# Shaping a nanobody against an SMI1/KNR4 family protein

The target is an SMI1/KNR4 family protein from Chromobacteriaceae.

Target sequence: MTIKAFGQATPSQVLSLENAINAPLPADYKDFLLKTNGAELHNALINPENLNEEIALDVLFGFQSDENLDILFWLNEYKDEIPERSLLIGSDPGSNLILMIPHGEDQGLYYWDHTHFFSDSSEENGNTYYICDSFQSLLEVIS

Starting nanobody, numbered sequentially along the chain: DVQLQASGGGSVQAGGSLRLSCVASQNVYSFFSVGWYRQVPGSQRERVALIIDGSIRYAGSVEGRFTISRDNAKNSIYLQMNNLKPEDSAVYYCRAADRGEYWGQGTQVTVSS

In silico complex, binder last:
């Protein structure tokens, strides 16, 4: 697995994201943004729970002019569809998304098929799959 | 305006079984997550079981003994509790979440040795 960092984010950019989601970011993810500002991922594999597929992650978002790499763009596009105080931190090549719920009873990282609303889920056709508990755990899984 | 009503608690001897029910005012598959939590006085509330779409997670202390399930025809979330132990005694709350979160009023489970 190879990580190609995009650069460094500023504390002001990280603060703007925390304000946009109305919640503090977990320390491990904040540190990642400050040091790498997102990344291209190569051979980064996850096994979301009960999906029965291995998924290759493509990118972790940062503060970028290219909207497809930009964490605030994805947040603004989907903030009315995802849980309050959550954010979208990355994607696979098919543009399914990594949802981070940083705090609370549902805290964790999830693989989300954004082409279906949560209300469209059924016992046999889920839209959201658990990956791991934290951003640090995600880095460990894909390494 | 989501409402959850929990029931099914009671007293049972160790080794016994109980089934908790939580009736929601809407389709239980419309929630991002549904779950059961428990609390004893003076302690923090503990997550017991959670369904997030197709993923089910249990607290280690109950895994293999408890089963969470949903029945959309009855708008209900269940917790089947087998081989109950005195340390399972608590008030049990159901929770559901979509963009916000909602809690039931709780139901008391008491397991005597």
């Amino acid at each position: 697995m190879t990580i190609k960092a995009f650069g460094q984010a500023t504390p002001s950019q990280v603060l703007s994201l925390e304000n946009a989601i109305n919640a503090p970011l977990p320390a491990d993810y904040k540190d990642f943004l400050l040091k790498t500002n997102g990344a291209e991922l190569h051979n980064a594999l996850i096994n979301p729970e009960n999906l029965n597929e291995e998924i290759a992650l493509d990118v972790l978002f940062g503060f970028q002019s290219d909207e497809n790499l930009d964490i605030l763009f994805w947040l603004n596009e989907y903030k009315d569809e995802i849980p309050e105080r959550s954010l979208l931190i990355g994607s696979d090549p098919g543009s399914n998304l990594i949802l981070m719920i940083p705090h609370g009873e549902d805290q964790g990282l999830y693989y989300w098929d954004h082409t279906h609303f949560f209300s469209d889920s059924s016992e046999e056709n889920g839209n959201t799959y658990y990956i791991c508990d934290s951003f640090q755990s995600l880095l460990e899984v894909i390494s | 305006d989501v409402q959850l009503q929990a029931s099914g608690g009671g007293s049972v001897q160790a080794g016994g079984s109980l089934r908790l029910s939580c009736v929601a005012s809407q389709n239980v598959y419309s929630f991002f997550s549904v779950g059961w939590y428990r609390q004893v006085p003076g302690s923090q509330r503990e997550r017991v079981a959670l369904i997030i779409d197709g993923s089910i997670r249990y607290a280690g202390s109950v895994e293999g003994r408890f089963t969470i399930s949903r029945d959309n025809a009855k708008n209900s979330i269940y917790l089947q509790m087998n081989n109950l132990k005195p340390e399972d005694s608590a008030v049990y709350y159901c929770r559901a979440a979509d963009r916000g979160e909602y809690w039931g009023q709780g139901t008391q489970v008491t397991v005597s040795s």

Every structure and binding effect described here is computed, not measured.

## Loop contacts with the target backbone

The first mutant, S33->L/G54->R/R99->Q, is predicted to bind far worse than the starting design, which remains the template. In that template, binder S33 hydrogen-bonds to target D106, the backbone of binder G54 to target N50, and binder R99 to the target backbone at K79, D80 and E84. Leucine lacks serine's hydroxyl, a plausible cost, but the mutant cannot be placed reliably and no single swap can be blamed.

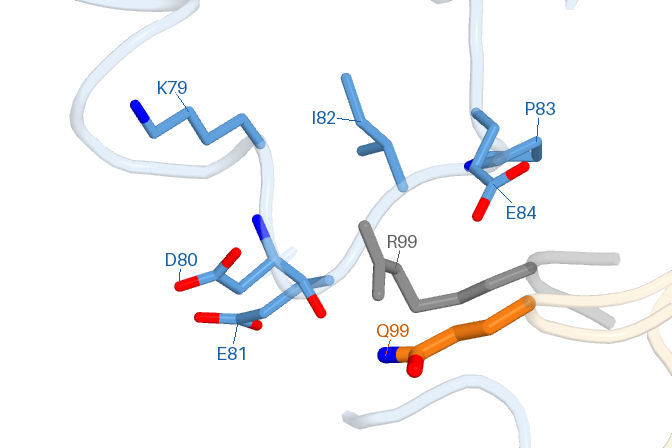
R99->Q, overlaid on the template pose near target K79, D80 and E84, with the old side chain gray, the new one orange and target residues blue. In every panel, a dashed line is a polar contact in that particular model; the discussion ignores those that don't recur across predictions.

With D53->G/R99->K, predicted affinity is essentially unchanged, and the template is kept. Glycine gives up binder D53's hydrogen bonds to target S121 and the backbone of N127 and T128. Lysine preserves the positive charge and the bonds to target K79 and E84. The aspartate's bonds may therefore be worth little overall, perhaps because removing water from a carboxylate is costly.

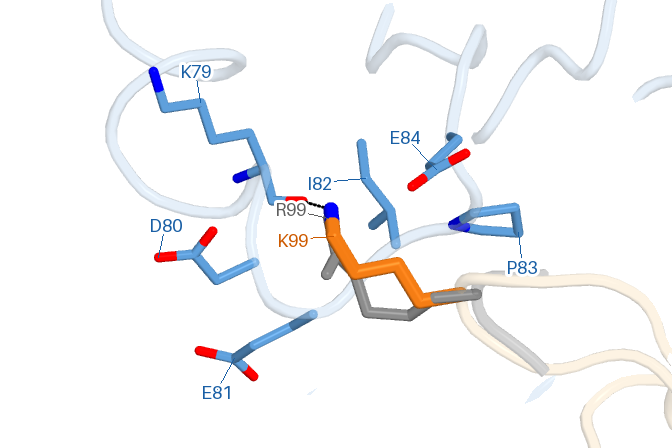
R99->K beside target K79, D80 and E84.

Predicted affinity decreases sharply for Y29->F/D53->V/R99->K. Binder Y29 lies against target S122 and E123 and hydrogen-bonds to the latter, whereas phenylalanine only grazes that loop. Valine trades the aspartate's polar bonds for packing against target Y110, T128 and Y129. Since the previous mutant tolerates the lysine, suspicion falls on the missing hydroxyl or the branched valine.

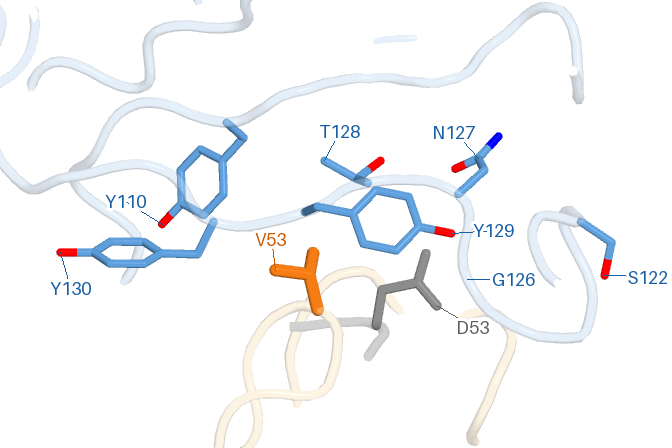
D53->V beside target Y110, T128 and Y129.

## The hydrophobic patch and neighbouring strands

F32->W/I52->M/R57->E is predicted to bind much worse, and yields no dependable model of the complex. In the template, binder F32 sits among target L99, I101, Y110 and F118, with binder I52 also against Y110. Tryptophan may crowd this hydrophobic patch. Glutamate, meanwhile, reverses the charge that pairs binder R57 with target D133.

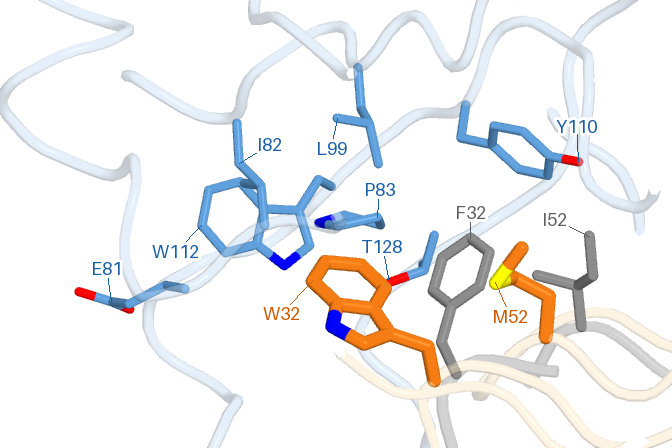
F32->W/I52->M with target P83, L99, Y110 and W112.

D53->Y/R57->F/R95->K also brings a large decrease in predicted affinity. The binder's R57 and R95 form salt bridges with target D133 and D106, respectively; phenylalanine has no charge, and lysine offers a different bonding geometry. Tyrosine adds bulk near target T128. Any of these could matter, but the mutant's placement is too uncertain to tell.

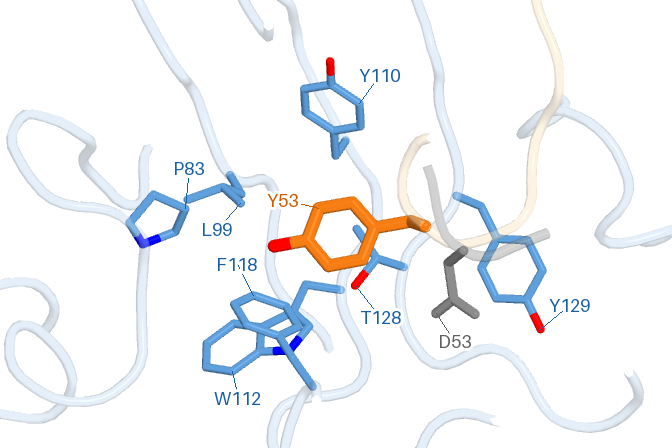
D53->Y, overlaid on the template pose, with target Y110, F118 and T128.

The mutant G54->N/S55->Y is predicted to bind better and becomes the template. Asparagine keeps the backbone hydrogen bond to target N50. Tyrosine replaces serine's hydrogen bonds to target E49 and Y130 with packing against the same residues. The broader surface may help, although the asparagine could equally be responsible.

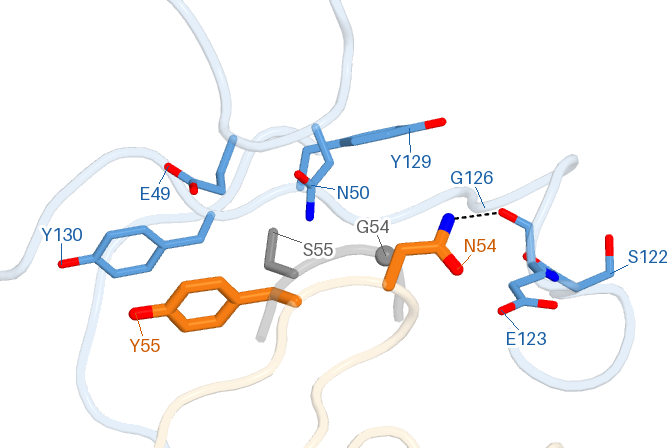
G54->N/S55->Y beside target E49, N50 and Y130.

Against this new template, Y29->I/I52->R is predicted to bind far worse. Binder Y29 only skims the target here, while binder I52 rests against target D106 and Y110. Arginine might seem suited to the nearby aspartate, but its long, charged side chain may fit poorly where isoleucine packs. No trustworthy pose emerges to test that idea.

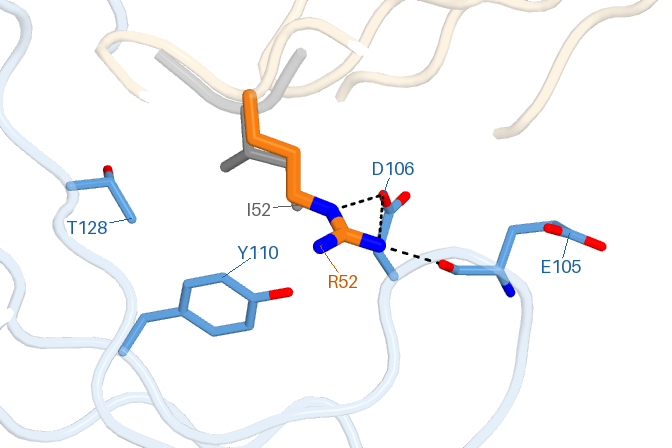
I52->R with target E105, D106 and Y110.

Predicted affinity decreases with I52->V/D53->E/Y55->F. Valine still reaches target Y110 but no longer D106. Glutamate bonds to target S121 in place of the N127 and T128 backbone, and phenylalanine packs much as tyrosine does. Binder F32 also loses target P83 and L99, suggesting a looser fit at the hydrophobic patch.

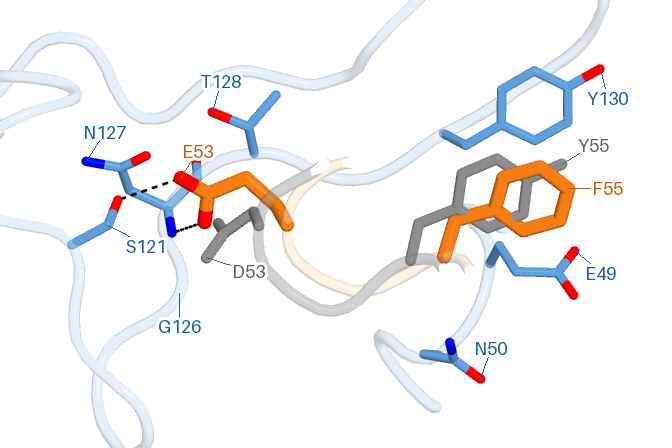
D53->E/Y55->F near target E49, S121, T128 and Y130.

For D53->A/Y55->S/A97->L, predicted affinity increases, and these swaps join N54 in the template. Binder A53 nestles against target Y110, T128 and Y129, while the restored S55 hydrogen-bonds to target E49. Leucine reaches target P83 and D106, where binder A97 made scant contact. Hydrogen bonds also appear from binder N54 to the target G126 backbone and from binder Y37 to target E105, although binder F32 loses target D106 and F118. Better nonpolar packing and less negative charge facing an acidic surface are plausible causes, but their shares cannot be separated.

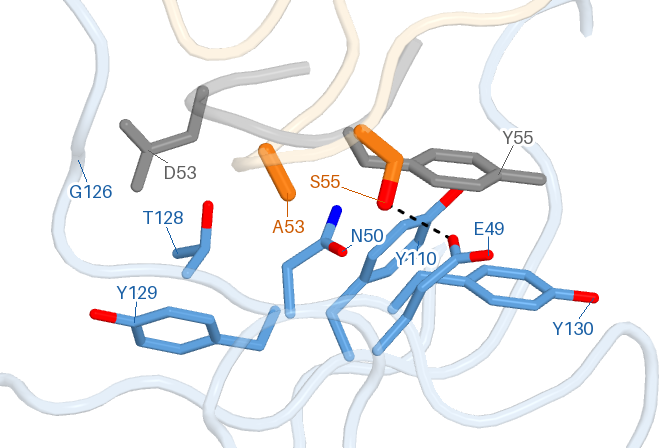
D53->A/Y55->S near target E49, Y110, T128 and Y129.

A53->S/N54->I/D98->K is predicted to bind much worse than this updated template. Serine bonds to the backbone of target T128 but loses alanine's contacts with Y110 and Y129. Isoleucine touches target N50 and Y129 without asparagine's hydrogen bonds to N50 and G126. Binder position 98 hardly meets the target before or after, so the contacts point toward the other two swaps.

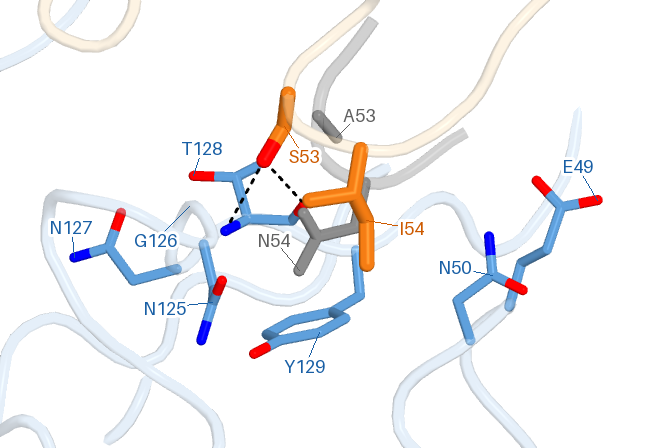
A53->S/N54->I beside target N50, G126, T128 and Y129.

## The loops bearing target E123 and E49

Y29->V/S55->F decreases predicted affinity greatly. Valine loses the tyrosine's packing against target E123, and phenylalanine exchanges the hydrogen bond to target E49 for packing against E49 and Y130. Binder N54 loses target G126, while binder R57 gains bonds to target Y130 and D133. An aromatic residue at binder position 55 has already featured in an improvement, so ring size alone is an unlikely explanation.

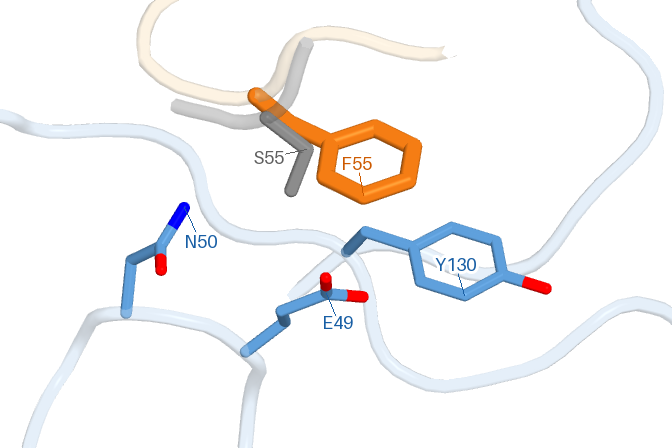
S55->F beside target E49, N50 and Y130.

The pair Y29->I/S33->L is predicted to bind far worse, with no clear docking arrangement. It removes the ring lying against target E123 and the hydroxyl bonded to target D106. Aliphatic side chains may suit these acidic partners poorly, though neither swap is tested alone.

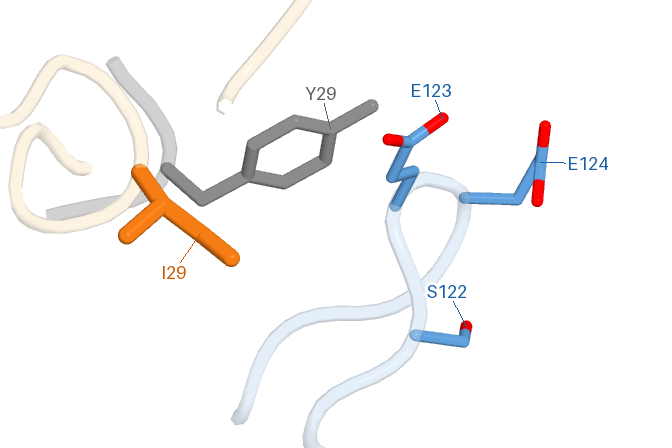
Y29->I, overlaid on the template pose, near target S122, E123 and E124.

A steep decrease in predicted affinity follows Y29->K/S55->M. Despite its complementary charge, lysine only brushes target E123. Methionine lies against target Y130 and gives up serine's bond to E49. Binder R57 shifts from target E49 to Y130 and D133, and binder N54 again loses target G126. Opposite charge alone seems not to make up for the lost contacts.

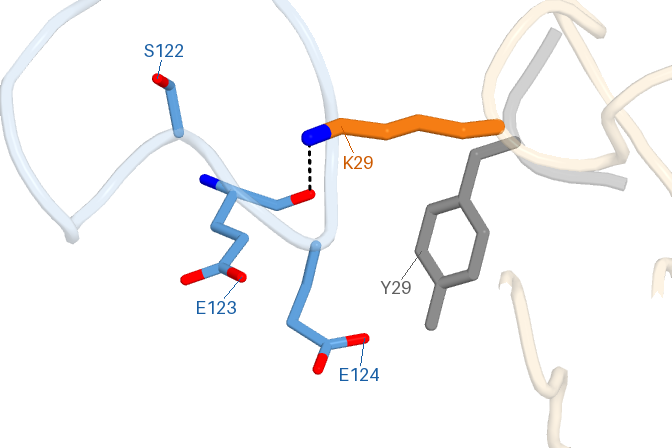
Y29->K near target S122, E123 and E124.

## The surface around target P83 and D106

F32->M/I52->V/L97->I is predicted to bind much worse, although all three positions stay hydrophobic. Methionine picks up target F118 but loses the ring's contacts with P83, L99 and I101. Valine loses target D106, and isoleucine scarcely reaches target P83 and D106. Shape and reach appear to matter as well as hydrophobicity.

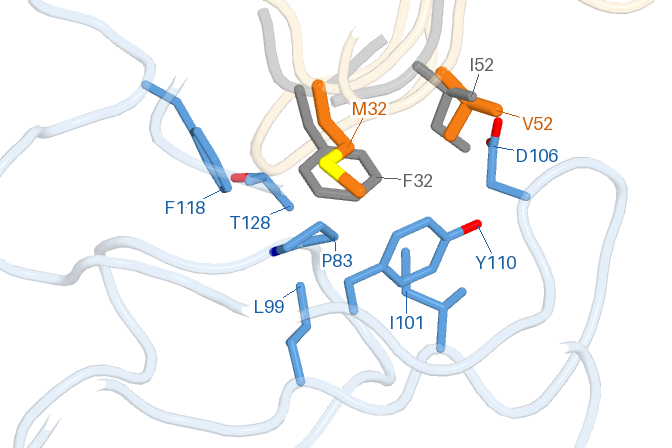
F32->M/I52->V among target P83, L99, I101, D106 and Y110.

With N54->V/R95->H/L97->P, predicted affinity decreases sharply and the binding mode is unresolved. Valine cannot make side-chain hydrogen bonds, and the shorter, mostly neutral histidine is unlikely to reproduce binder R95's salt bridge to target D106. Proline may both restrict CDR3 and forfeit leucine's packing against target P83.

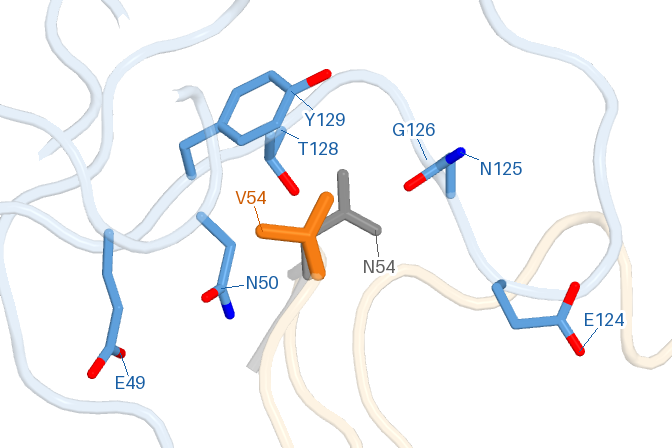
N54->V, overlaid on the template pose, near target N50, G126 and Y129.

## The site between target N50 and G126

The mutant N54->H/R99->N is predicted to bind far worse. Histidine keeps asparagine's contacts and adds bonds to the target backbone at N125 and T128. At binder position 99, the backbone bond to target E84 survives, but packing against target D80 disappears along with the positive charge. Binder Y37 also loses its hydrogen bond to target E105. These losses may outweigh the new bonds.

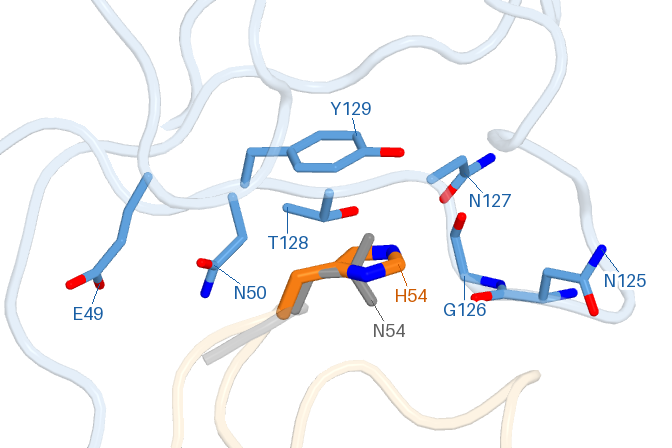
N54->H beside target N50, N125, G126 and T128.

Predicted affinity decreases greatly for N54->Q/R57->M. Glutamine retains the packing against target G126 and Y129, but the hydrogen bond to G126 gives way to a backbone bond with target T128. Methionine touches target Y130 and cannot form arginine's salt bridge to target E49. Losing a positive charge near this acidic surface is a plausible cause, though the longer amide may contribute.

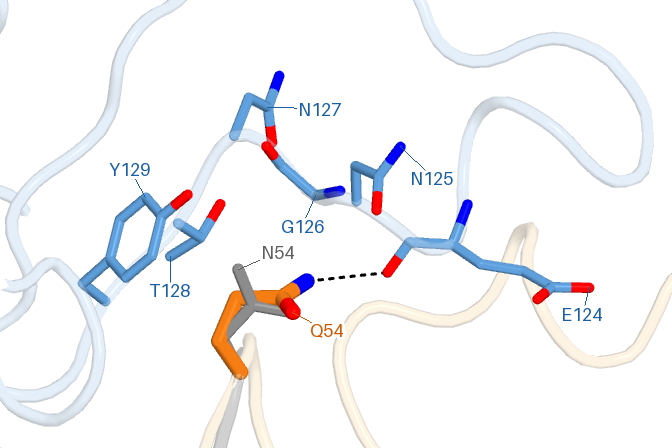
N54->Q beside target G126, T128 and Y129.

## The interface as a whole

The best design carries D53->A/G54->N/A97->L relative to the start. It is predicted to bind better than the starting nanobody, and its interface is modelled with moderate confidence.

Final sequence: DVQLQASGGGSVQAGGSLRLSCVASQNVYSFFSVGWYRQVPGSQRERVALIIANSIRYAGSVEGRFTISRDNAKNSIYLQMNNLKPEDSAVYYCRALDRGEYWGQGTQVTVSS

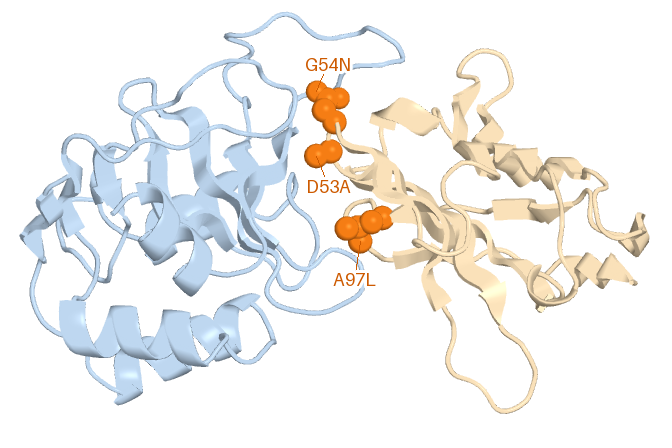
The final complex, with the target pale blue, the binder pale orange and the side chains from D53->A/G54->N/A97->L as orange spheres.

The predictions favor a closely fitted nonpolar centre: binder F32 against target L99, I101 and Y110, supported by I52, a small A53, and L97 reaching target P83. Around it, they favor binder side chains that can hydrogen-bond, with S33, Y37, N54 and S55 meeting target D106, E105, G126 and E49, respectively. Binder position 55 also accommodates tyrosine in one setting. The target's acidic loops are matched by binder Y29 at E123 and by binder arginines 57, 95 and 99 at E49, D106 and D80, with lysine apparently tolerated at 99.

Because every mutant combines swaps, these preferences are inferences. On the binder, the predictions argue against replacing Y29, reshaping F32 or I52, putting leucine at 33, exchanging N54 once it is in place, or removing the positive charges that face the target's acidic residues.